Nanobody Variants Against HI_0487

The target is HI_0487, an uncharacterized protein from Haemophilus influenzae. The site is mostly helical, with a short stretch of loop, and mixes aromatic and aliphatic side chains with polar and charged ones. Every structure and outcome here is computed, and none is measured.

Target sequence: MRLFKQLERWKIRRQINQSIIDVIFRLRDRLAHYWQADVNTPQVDFMLLHIACSLGRIERGGCVSSLYSEMLEEMQSAVIFPQVLAIHQDLLKLMPFSIPEAEQTYFLANIHSLVLEQKQLKPLK

Starting nanobody: QLQLVESGGGLVQAGGSMRLSCAASRNIVLSIVGWHRQAPGKQRELVAKIYLGLTVYADSVKGRFTISRDNTKNTVYLQMNSLKVEDTAVYYCAAQHPGEDDTYWGQGTQVTVSS

Numbering runs sequentially along each chain, without an antibody scheme. Substitutions are always in the binder, and each candidate is compared with the parent sequence, the best design so far.

Problem. What does P98Y in CDR3 do?

Solution. It is predicted to bind far worse. Binder Pro98 rests against target Tyr106. Tyrosine keeps that contact and adds hydrogen bonds to target His50 and Arg57, but binder Leu30 leaves target Phe46. The contacts hardly explain so large a loss; perhaps the loop needs proline's rigidity or compactness.

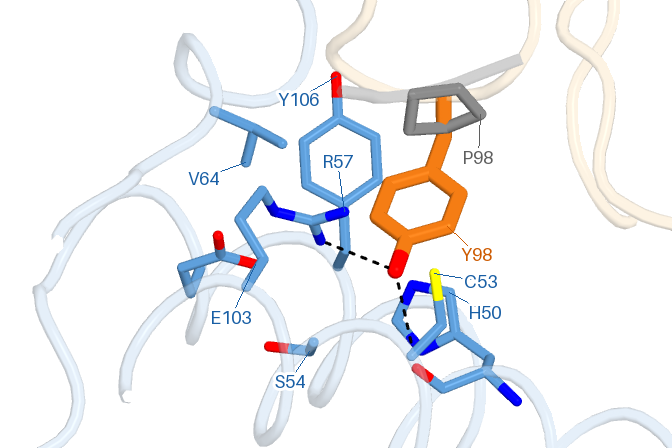
P98Y near target His50, Arg57 and Tyr106, with the old side chain gray, the new one orange and target residues blue. Dashes in these pictures mark polar contacts in a single prediction; the discussion ignores those that don't recur across predictions.

Problem. How does N27I/L54Y/V56H, spanning CDR1 and CDR2, fare?

Solution. This candidate is predicted to destabilize the complex greatly. In the parent sequence, Asn27 meets target Phe46, Leu54 nestles among target Met71, Met75 and Ala109, and Val56 lies on target Glu70 and Met71. The variant cannot be placed reliably. Bulky rings may crowd CDR2, but no single substitution can be blamed.

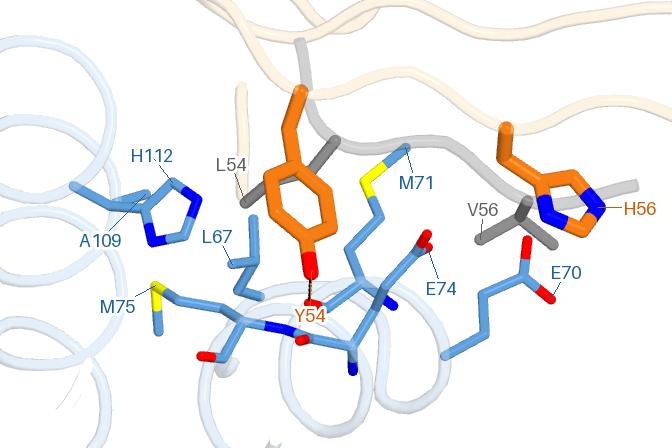
L54Y and V56H near target Glu70, Met71, Met75 and Ala109.

Problem. What follows from V29Y in CDR1?

Solution. The nanobody is predicted to bind better. Like valine, the tyrosine lies against target Phe46, and it also hydrogen-bonds to target Ser113. An aromatic ring plausibly covers the phenylalanine more fully. V29Y joins the parent sequence.

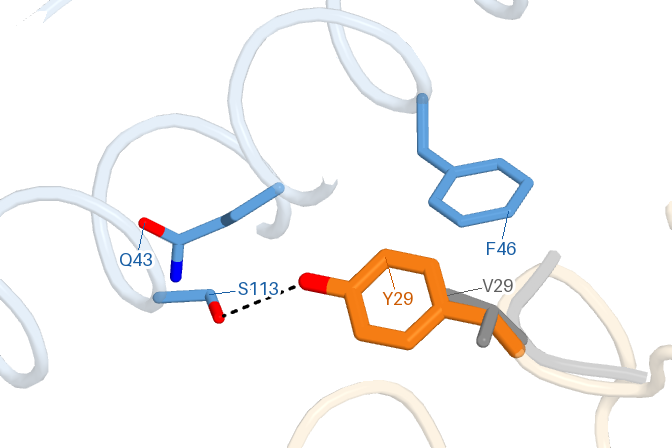
V29Y with target Gln43, Phe46 and Ser113.

Problem. Does Y57Q in CDR2 change anything?

Solution. Predicted binding stays about level. Binder Tyr57 only grazes target Glu70, and glutamine finds no lasting partner, so there is probably little to lose. The parent sequence stands.

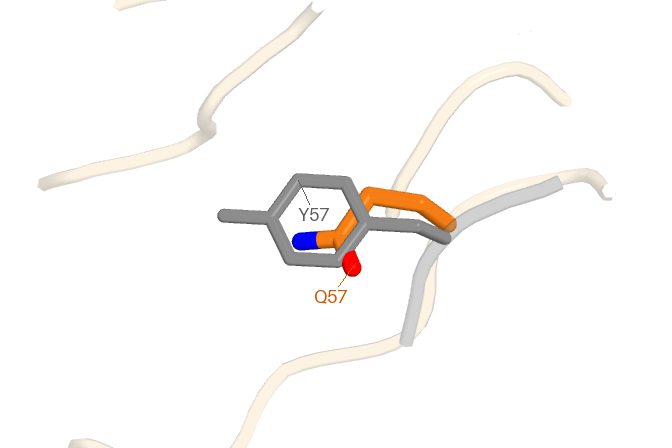
Y57Q, with no target residue close enough to draw.

Problem. What about G99D in CDR3?

Solution. It is predicted to bind about as well and is not kept. Glycine brushes target Arg57 and Val64, whereas aspartate forms a salt bridge with that arginine, hydrogen-bonds to target His50 and touches target Cys53. However, binder Asn27 loses target Phe46 and binder Leu30 loses target His50, which may cancel the gain.

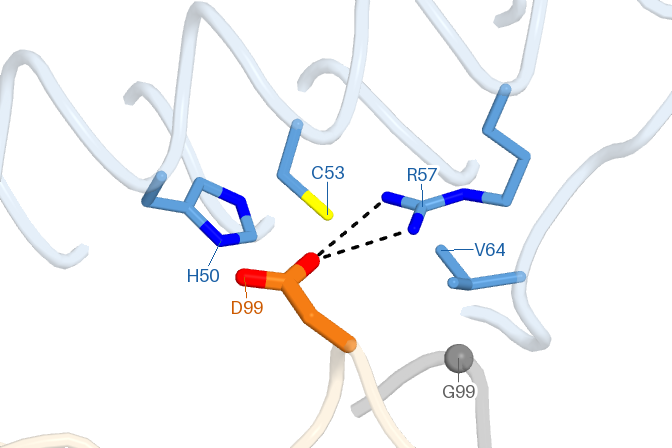
G99D with target His50, Cys53, Arg57 and Val64.

Problem. Where does L30I/I50M/T55R, in CDR1 and CDR2, lead?

Solution. Far worse binding is predicted. Binder Ile30 keeps target Phe46 but drops leucine's contact with target His50, while binder position 50 still only skims target Met71. Binder Arg55 lacks threonine's backbone hydrogen bond to target Glu74, and binder Leu54 also loses that glutamate. Both loops seem to loosen, though the causes cannot be separated.

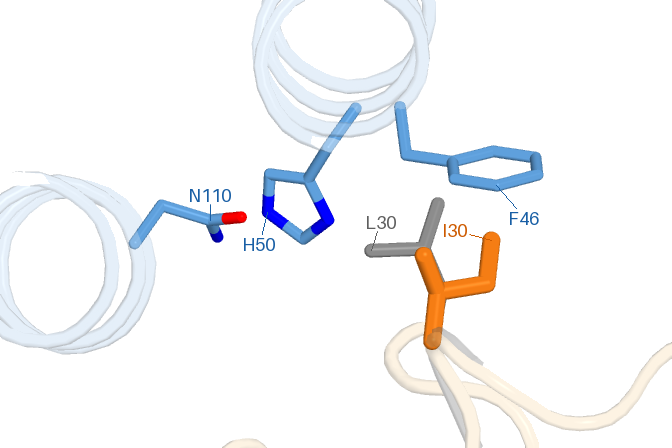
L30I with target Phe46, His50 and Asn110.

Problem. How does Y29F/L30M/G53V, in the same loops, compare?

Solution. The predicted stability is about unchanged, so the parent sequence stays. Binder Phe29 holds target Phe46 but has no hydroxyl for target Ser113. Binder Met30 keeps leucine's partners and adds target Leu49. Binder Val53, like glycine, makes only glancing contact, and nearby Thr55 loses its bond to target Glu74. Gains and losses may balance.

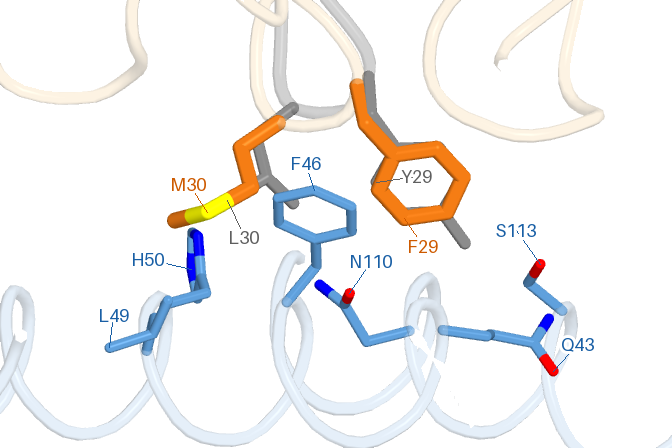
Y29F and L30M near target Phe46, Leu49, His50 and Ser113.

Problem. What is the effect of N27L in CDR1?

Solution. It is predicted to destabilize the complex. Both asparagine and leucine touch target Phe46, but binder Tyr29 loses its hydrogen bond to target Ser113. The previous candidate lacks that bond at no net cost, so the contacts offer an incomplete explanation.

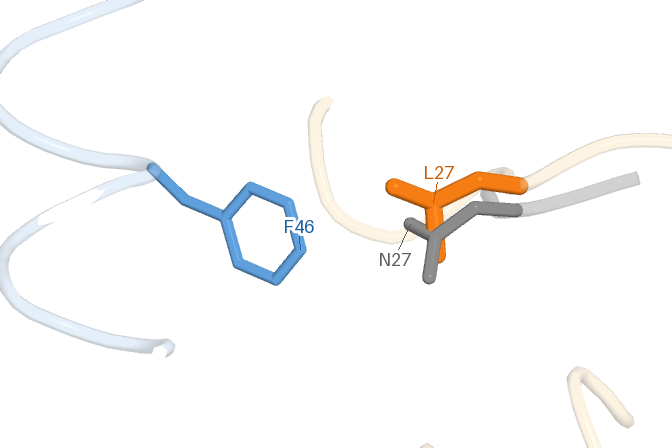
N27L beside target Phe46.

Problem. What happens with Y51I/L54S/Y57R, all in CDR2?

Solution. This candidate is predicted to bind far worse. In the parent sequence, Tyr51 lies against target Leu67, Met71, Tyr106 and Ala109, and binder Leu54 fills the adjoining patch. No dependable arrangement emerges for the variant. Shrinking both side chains may hollow out a hydrophobic core, although no substitution is isolated.

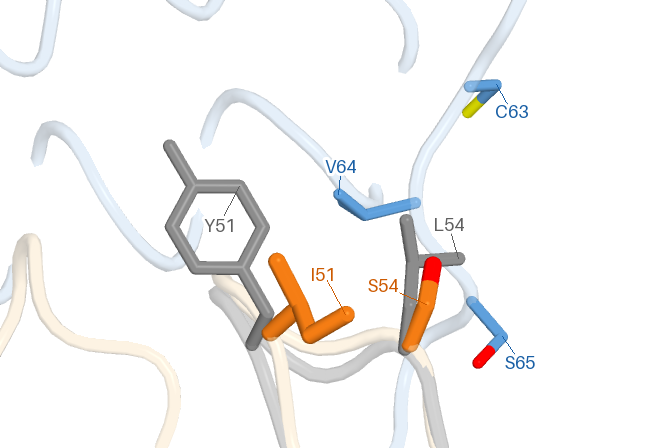
Y51I and L54S, with the old binder laid onto the new pose, near target Cys63, Val64 and Ser65.

Problem. And N27T/K49L/L52S, across CDR1 and CDR2?

Solution. The prediction is worse binding. Binder Thr27 still meets target Phe46. Binder Leu49 stays against target Tyr68 but cannot supply lysine's hydrogen bond. Binder Ser52 hydrogen-bonds to target Asn110 and the backbone of target Ala109, where leucine offers nonpolar contact. The new bonds apparently fail to repay what the group gives up.

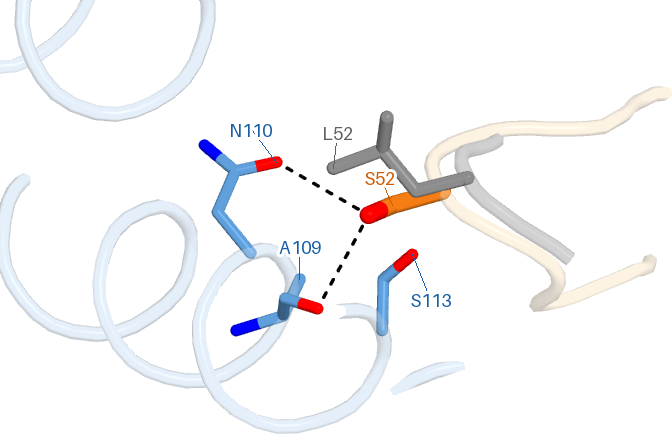
L52S with target Ala109, Asn110 and Ser113.

Problem. Does Q96I in CDR3 matter?

Solution. It is predicted to leave binding much the same. Glutamine has no persistent partner and isoleucine just reaches target Tyr68, suggesting a peripheral position. The substitution is set aside.

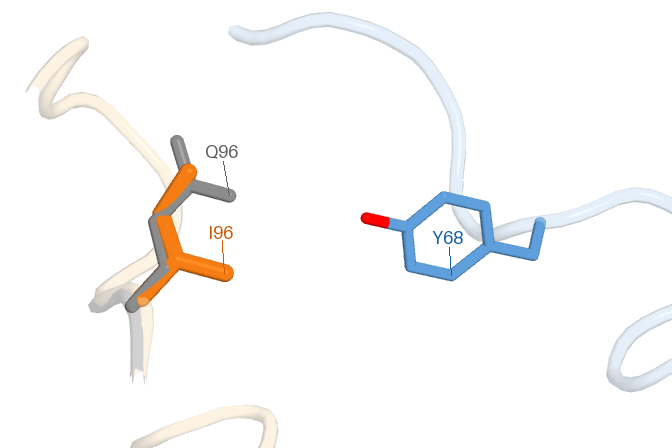
Q96I beside target Tyr68.

Problem. What comes of L30M/V56A/G99D, with a substitution in each CDR?

Solution. Together they are predicted to stabilize the complex, and all enter the parent sequence. Binder Asp99 again engages target His50, Cys53 and Arg57. Binder Ala56 keeps target Glu70 but gives up target Met71, and binder Met30 retains target Phe46 and His50. With G99D alone, leucine loses that histidine, so flexible methionine may accommodate the aspartate better. The credit nevertheless belongs to the group.

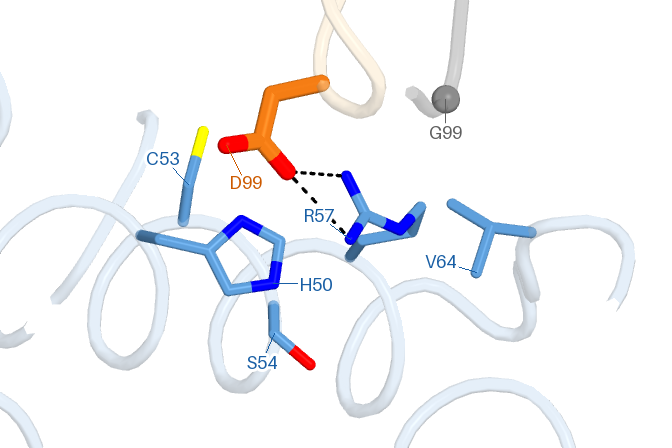
G99D among target His50, Cys53, Ser54 and Arg57.

Problem. How does H97N in CDR3 turn out?

Solution. No real change in binding is predicted, and the parent sequence is retained. Neither side chain holds on to the target. Some contacts elsewhere lapse, including binder Tyr51's hydrogen bond to target Asn110 and binder Lys62's salt bridge to target Glu70, without evident cost.

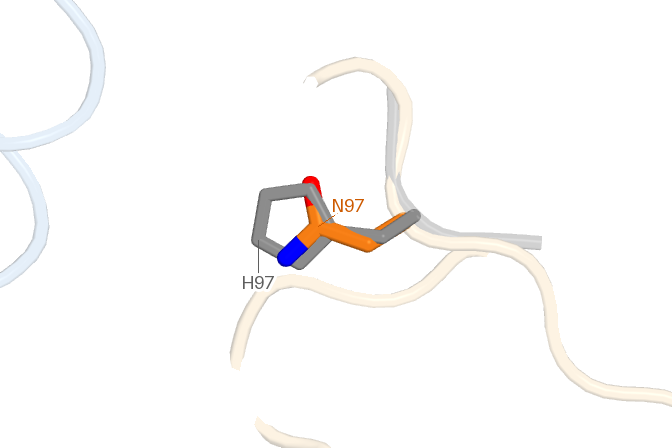
H97N, with no target residue near enough to show.

Problem. What does G53K in CDR2 do?

Solution. It is predicted to bind slightly better and is carried forward. Glycine merely skirts target Glu74, while lysine stretches along target Ser113 and Leu116 to form a salt bridge with target Glu117. Its hydrocarbon stem and charged tip seem to suit this helix, although binder Tyr29 loses its bond to target Ser113.

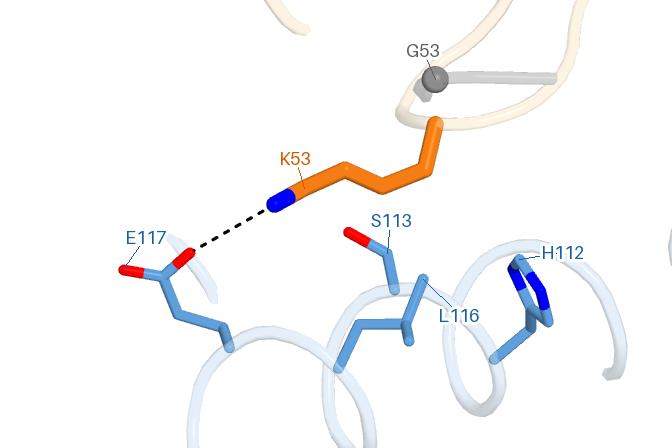
G53K with target His112, Ser113, Leu116 and Glu117.

The best design overall carries V29Y/L30M/G53K/V56A/G99D. It is predicted to bind far better than the start, with a confidently modelled interface.

Final nanobody: QLQLVESGGGLVQAGGSMRLSCAASRNIYMSIVGWHRQAPGKQRELVAKIYLKLTAYADSVKGRFTISRDNTKNTVYLQMNSLKVEDTAVYYCAAQHPDEDDTYWGQGTQVTVSS

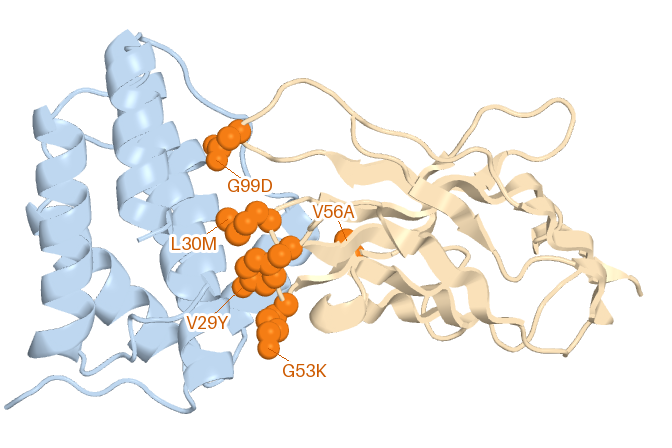
The whole final complex, target pale blue and binder pale orange, with side chains that differ from the start as orange spheres.

What, then, does this target want? The predictions favor a hydrophobic CDR2 core, with binder Tyr51, Leu52 and Leu54 covering the surface around target Met71 and Ala109. Polar contacts surround it: binder Lys49 to target Tyr68, a backbone hydrogen bond between binder Thr55 and target Glu74 and, for a slight gain, binder Lys53 to target Glu117.

In CDR1 they favor an aromatic residue at binder position 29 against target Phe46; the ring probably matters more than the hydroxyl, which ends up bonded to target Gln43. Binder Met30 and Asp99, around target His50 and Arg57, are favored as a set with binder Ala56.

They disfavor tyrosine in place of binder Pro98, leucine at binder position 27, and the combinations that replace the CDR2 core or its neighbors Lys49 and Thr55. Extra hydrogen bonds alone do not ensure better predicted binding.